The target is a DUF1285 domain-containing protein from Myxococcota, possibly a single domain of it.

Target sequence: MDPVQFLQGRTRETDIRRDAAGRWFNGADPITHLQLTRAFDGWIDRAEDGRFCLSNAINWAYIEVEGPAYFVKDVEASPRGITLLLSGDLREPLDPESLRQGPDGSLWCTVREGRCPARFESFALVKMSDWIREDEEGVYLLVGGREVRPPEERHPLSLGLEKR

The site combines hydrophobic side chains from the target's helices and strands with several surrounding loops. The starting design, a helical minibinder of 74 residues, meets it with helices 1, 3 and 4.

Starting binder: GITEEKRERIIEILEEFVDENVPEEEREELKEIIEELREDGAVLIRVLVELISELNDEVADNILENFMDVLSER

The two are predicted to dock like this:
Amino acid sequence: MDPVQFLQGRTRETDIRRDAAGRWFNGADPITHLQLTRAFDGWIDRAEDGRFCLSNAINWAYIEVEGPAYFVKDVEASPRGITLLLSGDLREPLDPESLRQGPDGSLWCTVREGRCPARFESFALVKMSDWIREDEEGVYLLVGGREVRPPEERHPLSLGLEKR
Amino acid sequence: GITEEKRERIIEILEEFVDENVPEEEREELKEIIEELREDGAVLIRVLVELISELNDEVADNILENFMDVLSER
Repeated sequence: MDPVQFLQGRTRETDIRRDAAGRWFNGADPITHLQLTRAFDGWIDRAEDGRFCLSNAINWAYIEVEGPAYFVKDVEASPRGITLLLSGDLREPLDPESLRQGPDGSLWCTVREGRCPARFESFALVKMSDWIREDEEGVYLLVGGREVRPPEERHPLSLGLEKR
Repeated sequence: GITEEKRERIIEILEEFVDENVPEEEREELKEIIEELREDGAVLIRVLVELISELNDEVADNILENFMDVLSER
């Protein structure tokens, strides 16, 4: 028996996890129902203690996230910069100051008011090249009139924790 | 409040589903699990994973659509 499950604070724990490719599991068991996983994709957030959670209108629960919380699927130009099209059917403006360069040449930013890491998928990354410029110091992005040289980030999965 | 009202409506949807689609001998166990939704707001996420994984896709899509409608109301 697991009596800890009866305690309010302890019932927030789950065996739900999201792997590095964005797939969902309950312990060792894949969660493959598409409508459910699409809902989960859009519910990812951080709790006040910095741990990842799923959060919706009536409850929230802790999960483990082993890779990007969100994926940037596409980008669109906007008058003020760039709109991100995210996994979970979310749309958000890019915060250019949140851009980071990962260790494998990947591009990352933060989403959900800066609380969650997002990794650009290949299609979105290619489209970001429309904003790439180069000068004698190297390459940078020109977004909404700002020059952004994304700093290196060794641990992109921790993005969003420093916002606290 | 509004959260409790949504929880009760989700419980009603689940109980009607059980009465309509689940063999009689399995109903009581499932209703006991559903009843935990009243006591633990985190239980919905766990119930979604456990219940939906046992349903065929068409049935699961229908019940999830009803859940998402409730969850999105104000």

All structures and outcomes here are computed, not measured, with each mutation's effect inferred from how a prediction rates the interface. Each trial modifies the reference, meaning the best design so far, and mutations always refer to the binder.

## Trial 1: D40V/I45V

What does D40V/I45V do, when the binder's loop residue D40 grazes target T11 and its helix 3 residue I45 rests on target L54 and A61?

The pair is predicted to destabilize the complex and is dropped. The binder cannot be placed confidently. Valine may underfill the space at 45, but either mutation could be responsible.

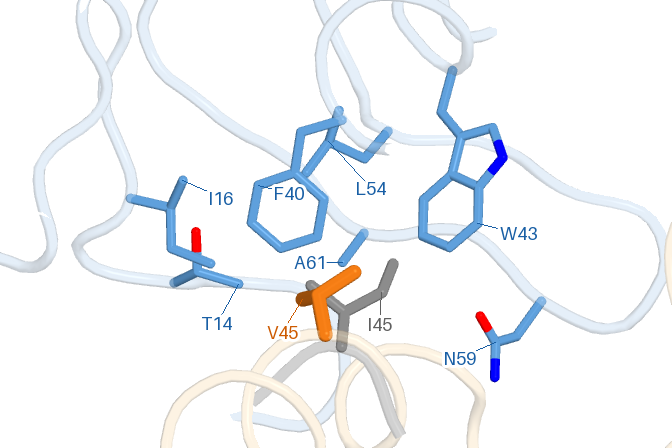
I45V near target W43, L54 and A61, with the old side chain gray, the new one orange and target residues blue. The close-ups each come from a single predicted structure, whose polar contacts are dashed; a bond that most other predictions lack is treated as absent in the text.

## Trial 2: D61Y

D61, on binder helix 4, hydrogen bonds to target H33. How does D61Y fare?

It is a poorer predicted binder, so D61 stays. No reliable pose emerges, which suggests that a bulky ring cannot replace the compact carboxylate as the histidine's partner.

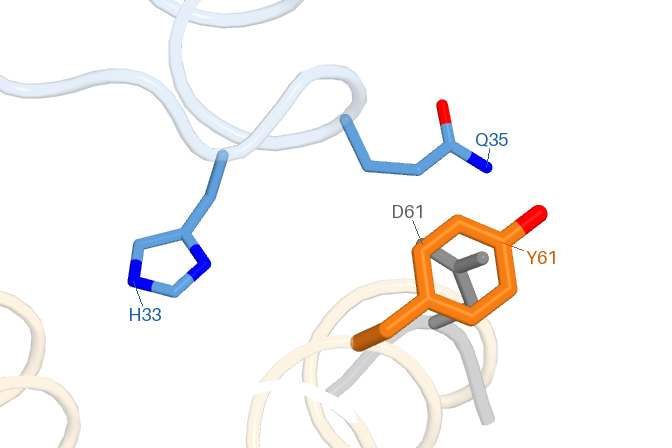
D61Y beside target H33 and Q35.

## Trial 3: R7Y/L48R

Binder R7 hydrogen bonds to the backbone of target I58, while binder L48 lies against target L36 and W43. What follows from R7Y/L48R?

A large predicted loss follows, and the reference stands. The binder's placement becomes uncertain. Burying a charge among hydrophobic residues is a likely cost, though removing R7's bond may also matter.

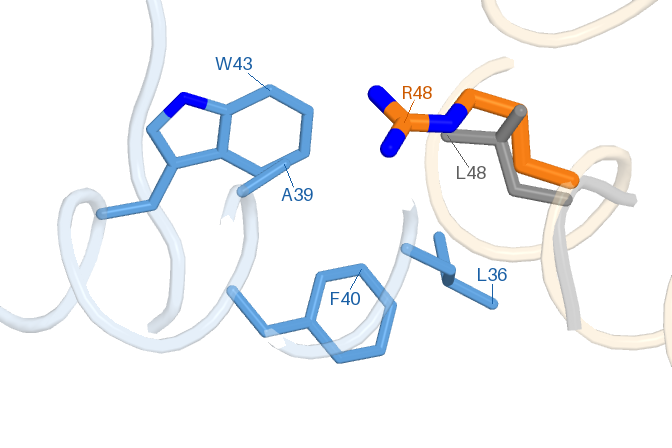
L48R among target L36, A39, F40 and W43.

## Trial 4: A42V/I52S

What comes of A42V/I52S, given that binder A42 skims target T11, R12 and N59 to A61, and binder I52 contacts target H33 and L36?

The design scores about level with the reference and is not kept. V42 meets target R10, T11 and R12, while S52 retains only H33. Elsewhere, the binder gains contacts with target P3 and L7 and loses some with I58, H33 and Q35, so the changes may cancel.

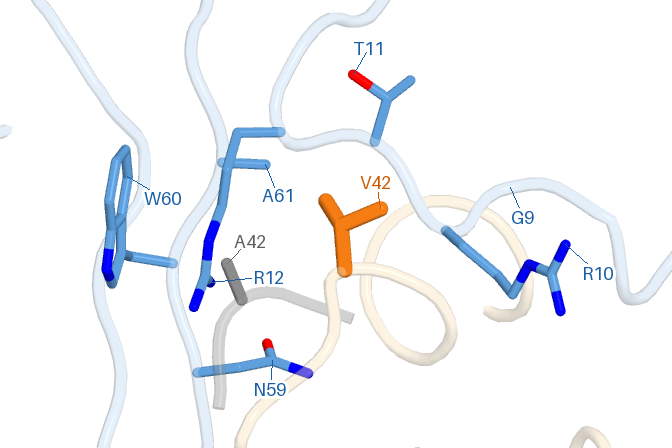
A42V near target R10, T11 and R12, with the old binder laid onto the new pose.

## Trial 5: I45Y/V49A

On binder helix 3, I45 touches target L54 and A61, and V49 touches target I16, N26, I31 and F40. What happens with I45Y/V49A?

The modelled interface improves, and this becomes the reference. Y45 keeps the isoleucine's partners, adds target W43, N59 and W60, and hydrogen bonds to the N56 side chain and the backbones of N56 and N59. A49 retains target I16 and N26, and binder L48 now reaches target F40.

Tyrosine plausibly suits this pocket because its ring covers the hydrophobic wall while its hydroxyl bonds to the adjoining loop. Alanine may make room one turn away, but the two effects are not separated.

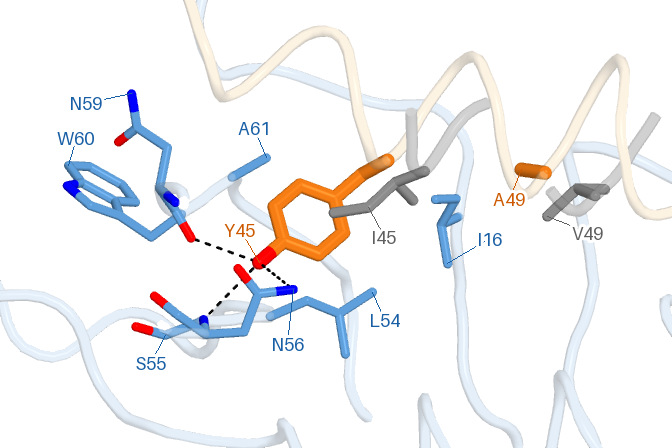
I45Y/V49A with target I16, L54, N56, N59 and W60.

## Trial 6: A60Q

Binder A60, on helix 4, sets its methyl group against target H33. What is the effect of A60Q?

The variant scores far below the reference and is discarded. Q60 still touches H33, so the contacts do not explain the drop. A small side chain may let the helix approach more closely.

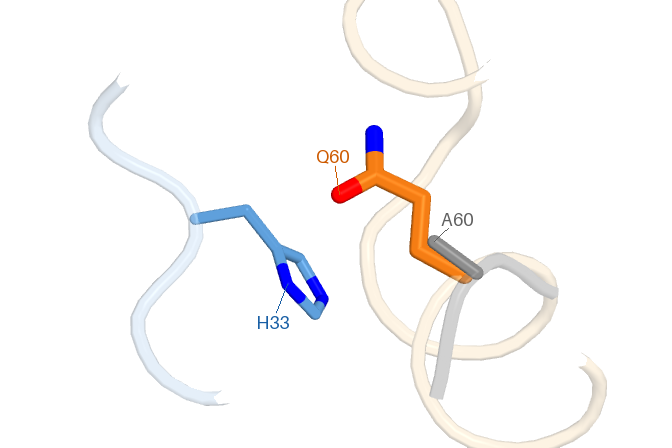
A60Q next to target H33.

## Trial 7: Y45W

How does Y45W compare, when binder Y45 sits among target W43, L54, W60 and A61 and hydrogen bonds to N56 and N59?

It is a much poorer predicted binder, and tyrosine stays. W45 spreads further, reaching target F40 and S55, but makes none of those hydrogen bonds. The pocket apparently rewards tyrosine's shape and hydroxyl more than extra aromatic surface.

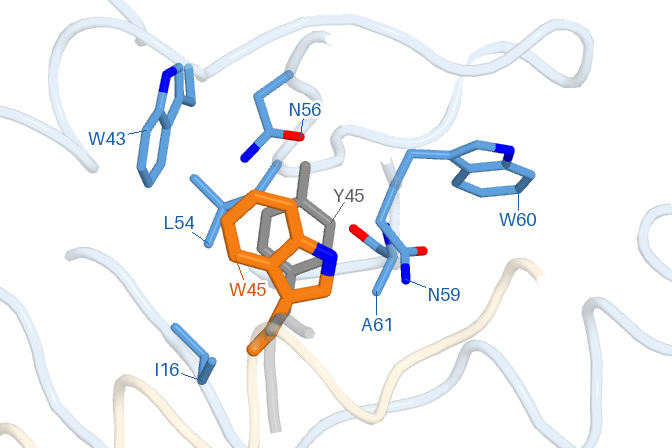
Y45W amid target W43, L54, N56 and N59.

## Trial 8: R46K/L64M

In the reference, binder R46 brushes target F6, and binder L64 leans on target Q35 and L36. What does R46K/L64M bring?

The modelled interface is essentially no better or worse, so neither mutation is retained. K46 contacts target F6 and T14 and bonds to the F6 backbone, while M64 keeps leucine's partners. Further contacts appear with target L7, R10 and Q35, without net benefit. Preserving the positive charge and the hydrophobic side chain may explain the tolerance.

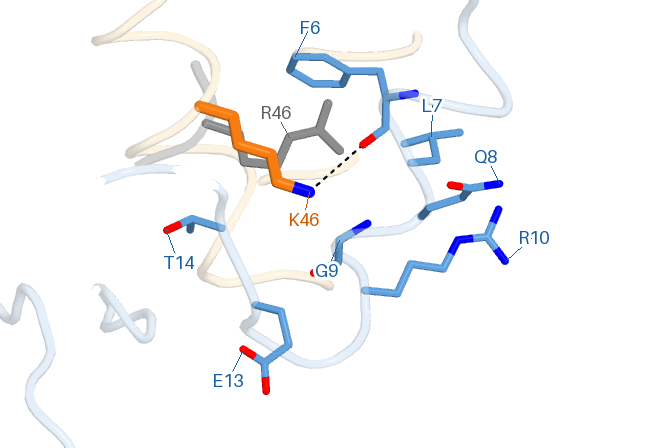
R46K near target F6, L7 and T14.

## Trial 9: I33V

I33, on binder helix 2, has no consistent contact with the target. What does I33V do?

It is predicted to stabilize the complex and is carried forward. V33 has no steady partner at this stage either, so direct contacts leave the gain unexplained. The smaller side chain might alter how helix 2 settles.

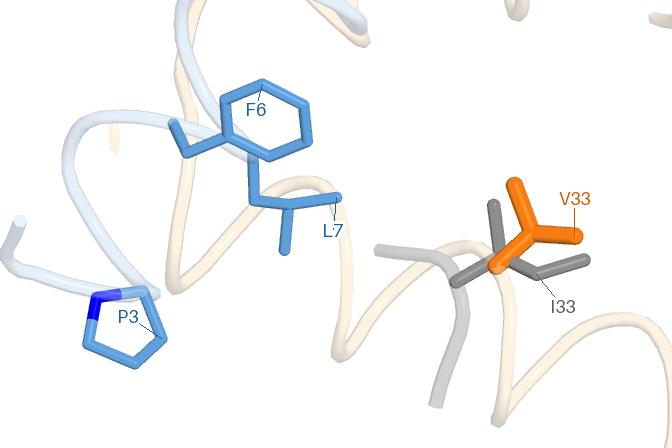
I33V with target P3, F6 and L7.

## Trial 10: R46S/A49R/M68Q

Binder R46 lightly touches target T11 and E13, binder A49 meets target I16 and N26, and binder M68 meets target A39 and W43. How does R46S/A49R/M68Q turn out?

The modelled interface deteriorates sharply, and all three are dropped. No dependable pose is found. Arginine may crowd a space that accepts alanine or valine, and glutamine may suit target W43 less than methionine does, but no single cause is isolated.

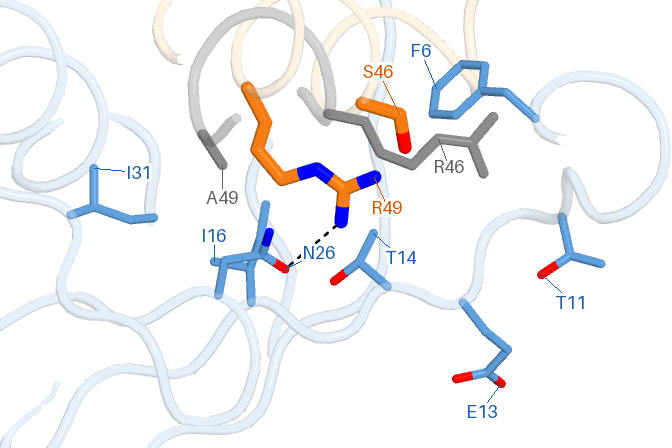
R46S/A49R near target T11, E13, I16 and N26.

## Trial 11: L37M

What about L37M, at a binder helix 2 position with no persistent target partner?

This is a predicted gain and gives a new reference. M37 only grazes target N59, but binder R7 now hydrogen bonds to that asparagine and binder L44 rests against it. Flexible, unbranched methionine may help these neighbours fit around the target loop.

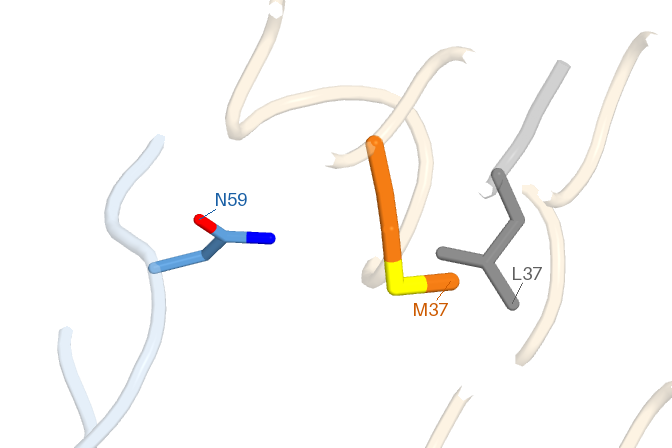
L37M beside target N59.

## Trial 12: G41P

Binder G41, at the start of helix 3, makes glancing contact with target R12, N59, W60 and A61. Where does G41P rank?

It scores below the reference, so glycine remains. P41 contacts target R12 and N59 and bonds to N59 through its backbone, but binder R7 loses its bond to N59 and L44 its contact there. The rigid ring seems to displace more useful interactions than it supplies.

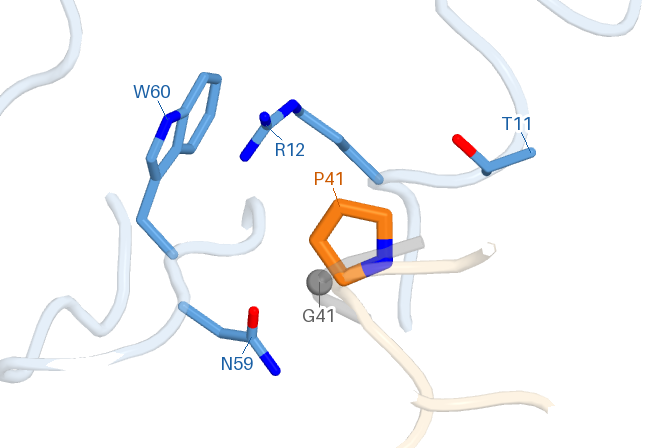
G41P near target R12, N59 and W60.

## Trial 13: T3I/E39S/E65N

Binder T3 touches target I58, whereas binder E39 and E65 lack regular target contacts. What results from T3I/E39S/E65N?

The result is a better predicted binder, and all three enter the reference. I3 stays against target I58, S39 has no steady partner, and N65 skims target Q35. Binder E29, L30 and V33 also gain contact with target V4. Isoleucine may match the hydrophobic I58 better, though removing two negative charges could also contribute.

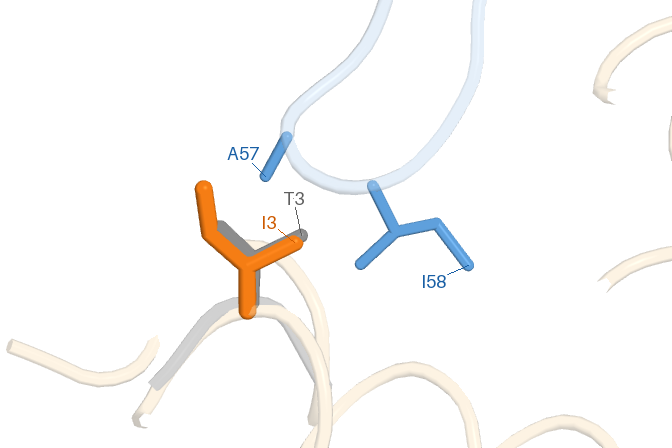
T3I beside target A57 and I58.

## Trial 14: L48K

Binder L48 nestles among target L36, F40 and W43. What happens with L48K?

It is predicted to destabilize the complex greatly, and leucine is kept. The binder has no trustworthy placement, as with L48R in trial 3. Here the mutation stands alone, strengthening the inference that this hydrophobic patch cannot accommodate a positive charge.

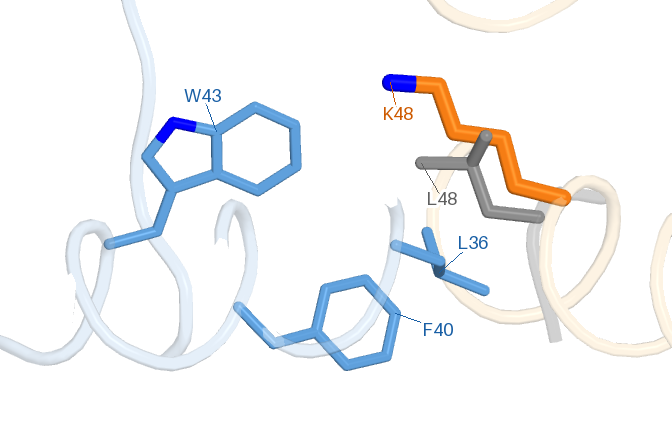
L48K facing target L36, F40 and W43.

## Trial 15: E50V/N65Y

How does E50V/N65Y fare, when binder E50 contacts target F6 and L7 and hydrogen bonds to N26, and binder N65 just reaches target Q35?

It brings a predicted loss and is set aside. V50 only brushes target N26, Y65 finds no lasting partner, and some binder contacts with target V4 and Q8 disappear. Losing glutamate's reach and polar tip is a plausible cause, although N65Y may share in it.

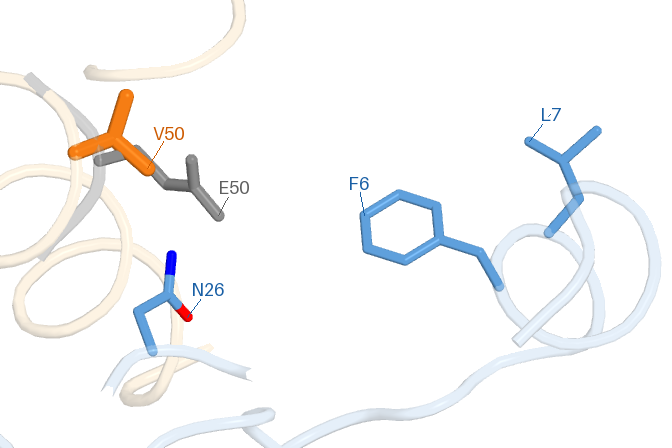
E50V near target F6, L7 and N26.

## Trial 16: A42L

Binder A42 sits against target R12, in a loop. What is the effect of A42L?

The modelled interface deteriorates severely, so alanine stays. L42 reaches target R10, T11 and R12, but binder R7 loses its bond to target N59, and binder I10 and E29 part from target I58 and V4, respectively. Since valine is tolerated alongside I52S in trial 4, there may be room for a little bulk, with leucine large enough to shift the binder.

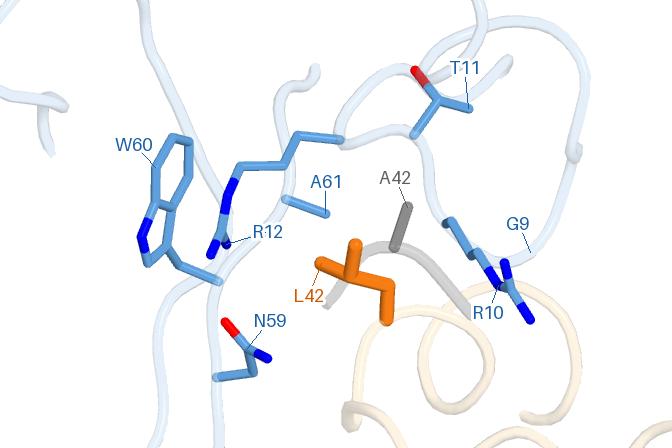
A42L with target R10, T11, R12 and N59.

## Trial 17: E29Q

Binder E29 touches target V4 and lies near target D2, another negative charge. What does E29Q do?

It scores about the same as the reference and is not adopted. Q29 keeps the V4 contact, while binder E50 loses its bond to target N26. Any relief of repulsion may be small, or offset by that loss.

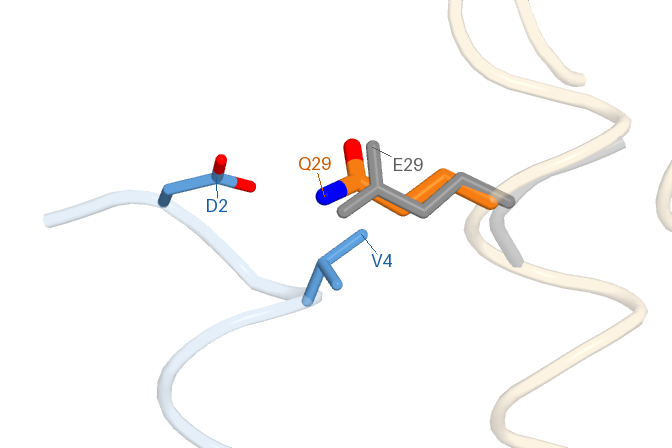
E29Q beside target D2 and V4.

## The resulting design

Which design is best overall?

The reference from trial 13 is, carrying T3I/I33V/L37M/E39S/I45Y/V49A/E65N. It scores far above the start, and its interface is predicted with confidence.

Final binder: GIIEEKRERIIEILEEFVDENVPEEEREELKEVIEEMRSDGAVLYRVLAELISELNDEVADNILNNFMDVLSER

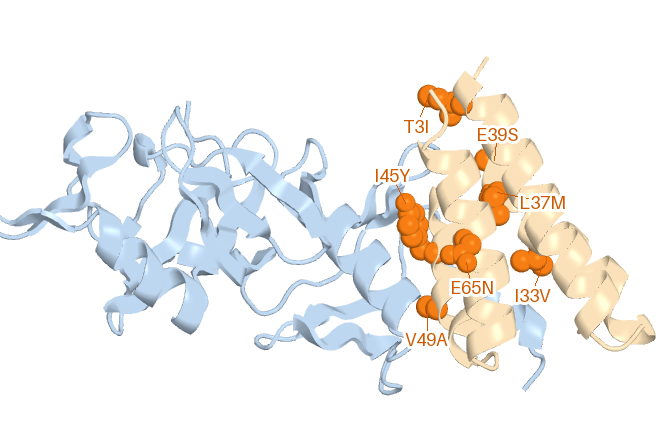
The whole final complex, with the target pale blue, the binder pale orange and side chains that differ from the start as orange spheres.

## What does this target want from a binder?

The predictions favor an interface centred on binder helix 3. Tyrosine at 45 combines ring packing with hydrogen bonds to target N56 and N59, and leucine at 48 covers target L36, F40 and W43. Small residues at 41, 42 and 49 flank them. Long polar side chains reach outward, binder R46 to the backbone of target L7, R10 and E13, and binder E50 to target N26.

Around this centre, the favored design surrounds target I58 with hydrophobic I3, I10, L44 and L71 and the hydrogen-bonding R7. Binder helix 2 meets target V4 and L7, and benefits from valine at 33 and methionine at 37, perhaps indirectly. Helix 4 offers target H33 a small A60 and a hydrogen-bonding D61.

The predictions disfavor a positive charge at binder position 48, tryptophan at 45, proline at 41, leucine at 42, glutamine at 60 and tyrosine at 61. Extra contact from a larger side chain tends not to pay when existing hydrogen bonds to the target's N56 to N59 loop are lost.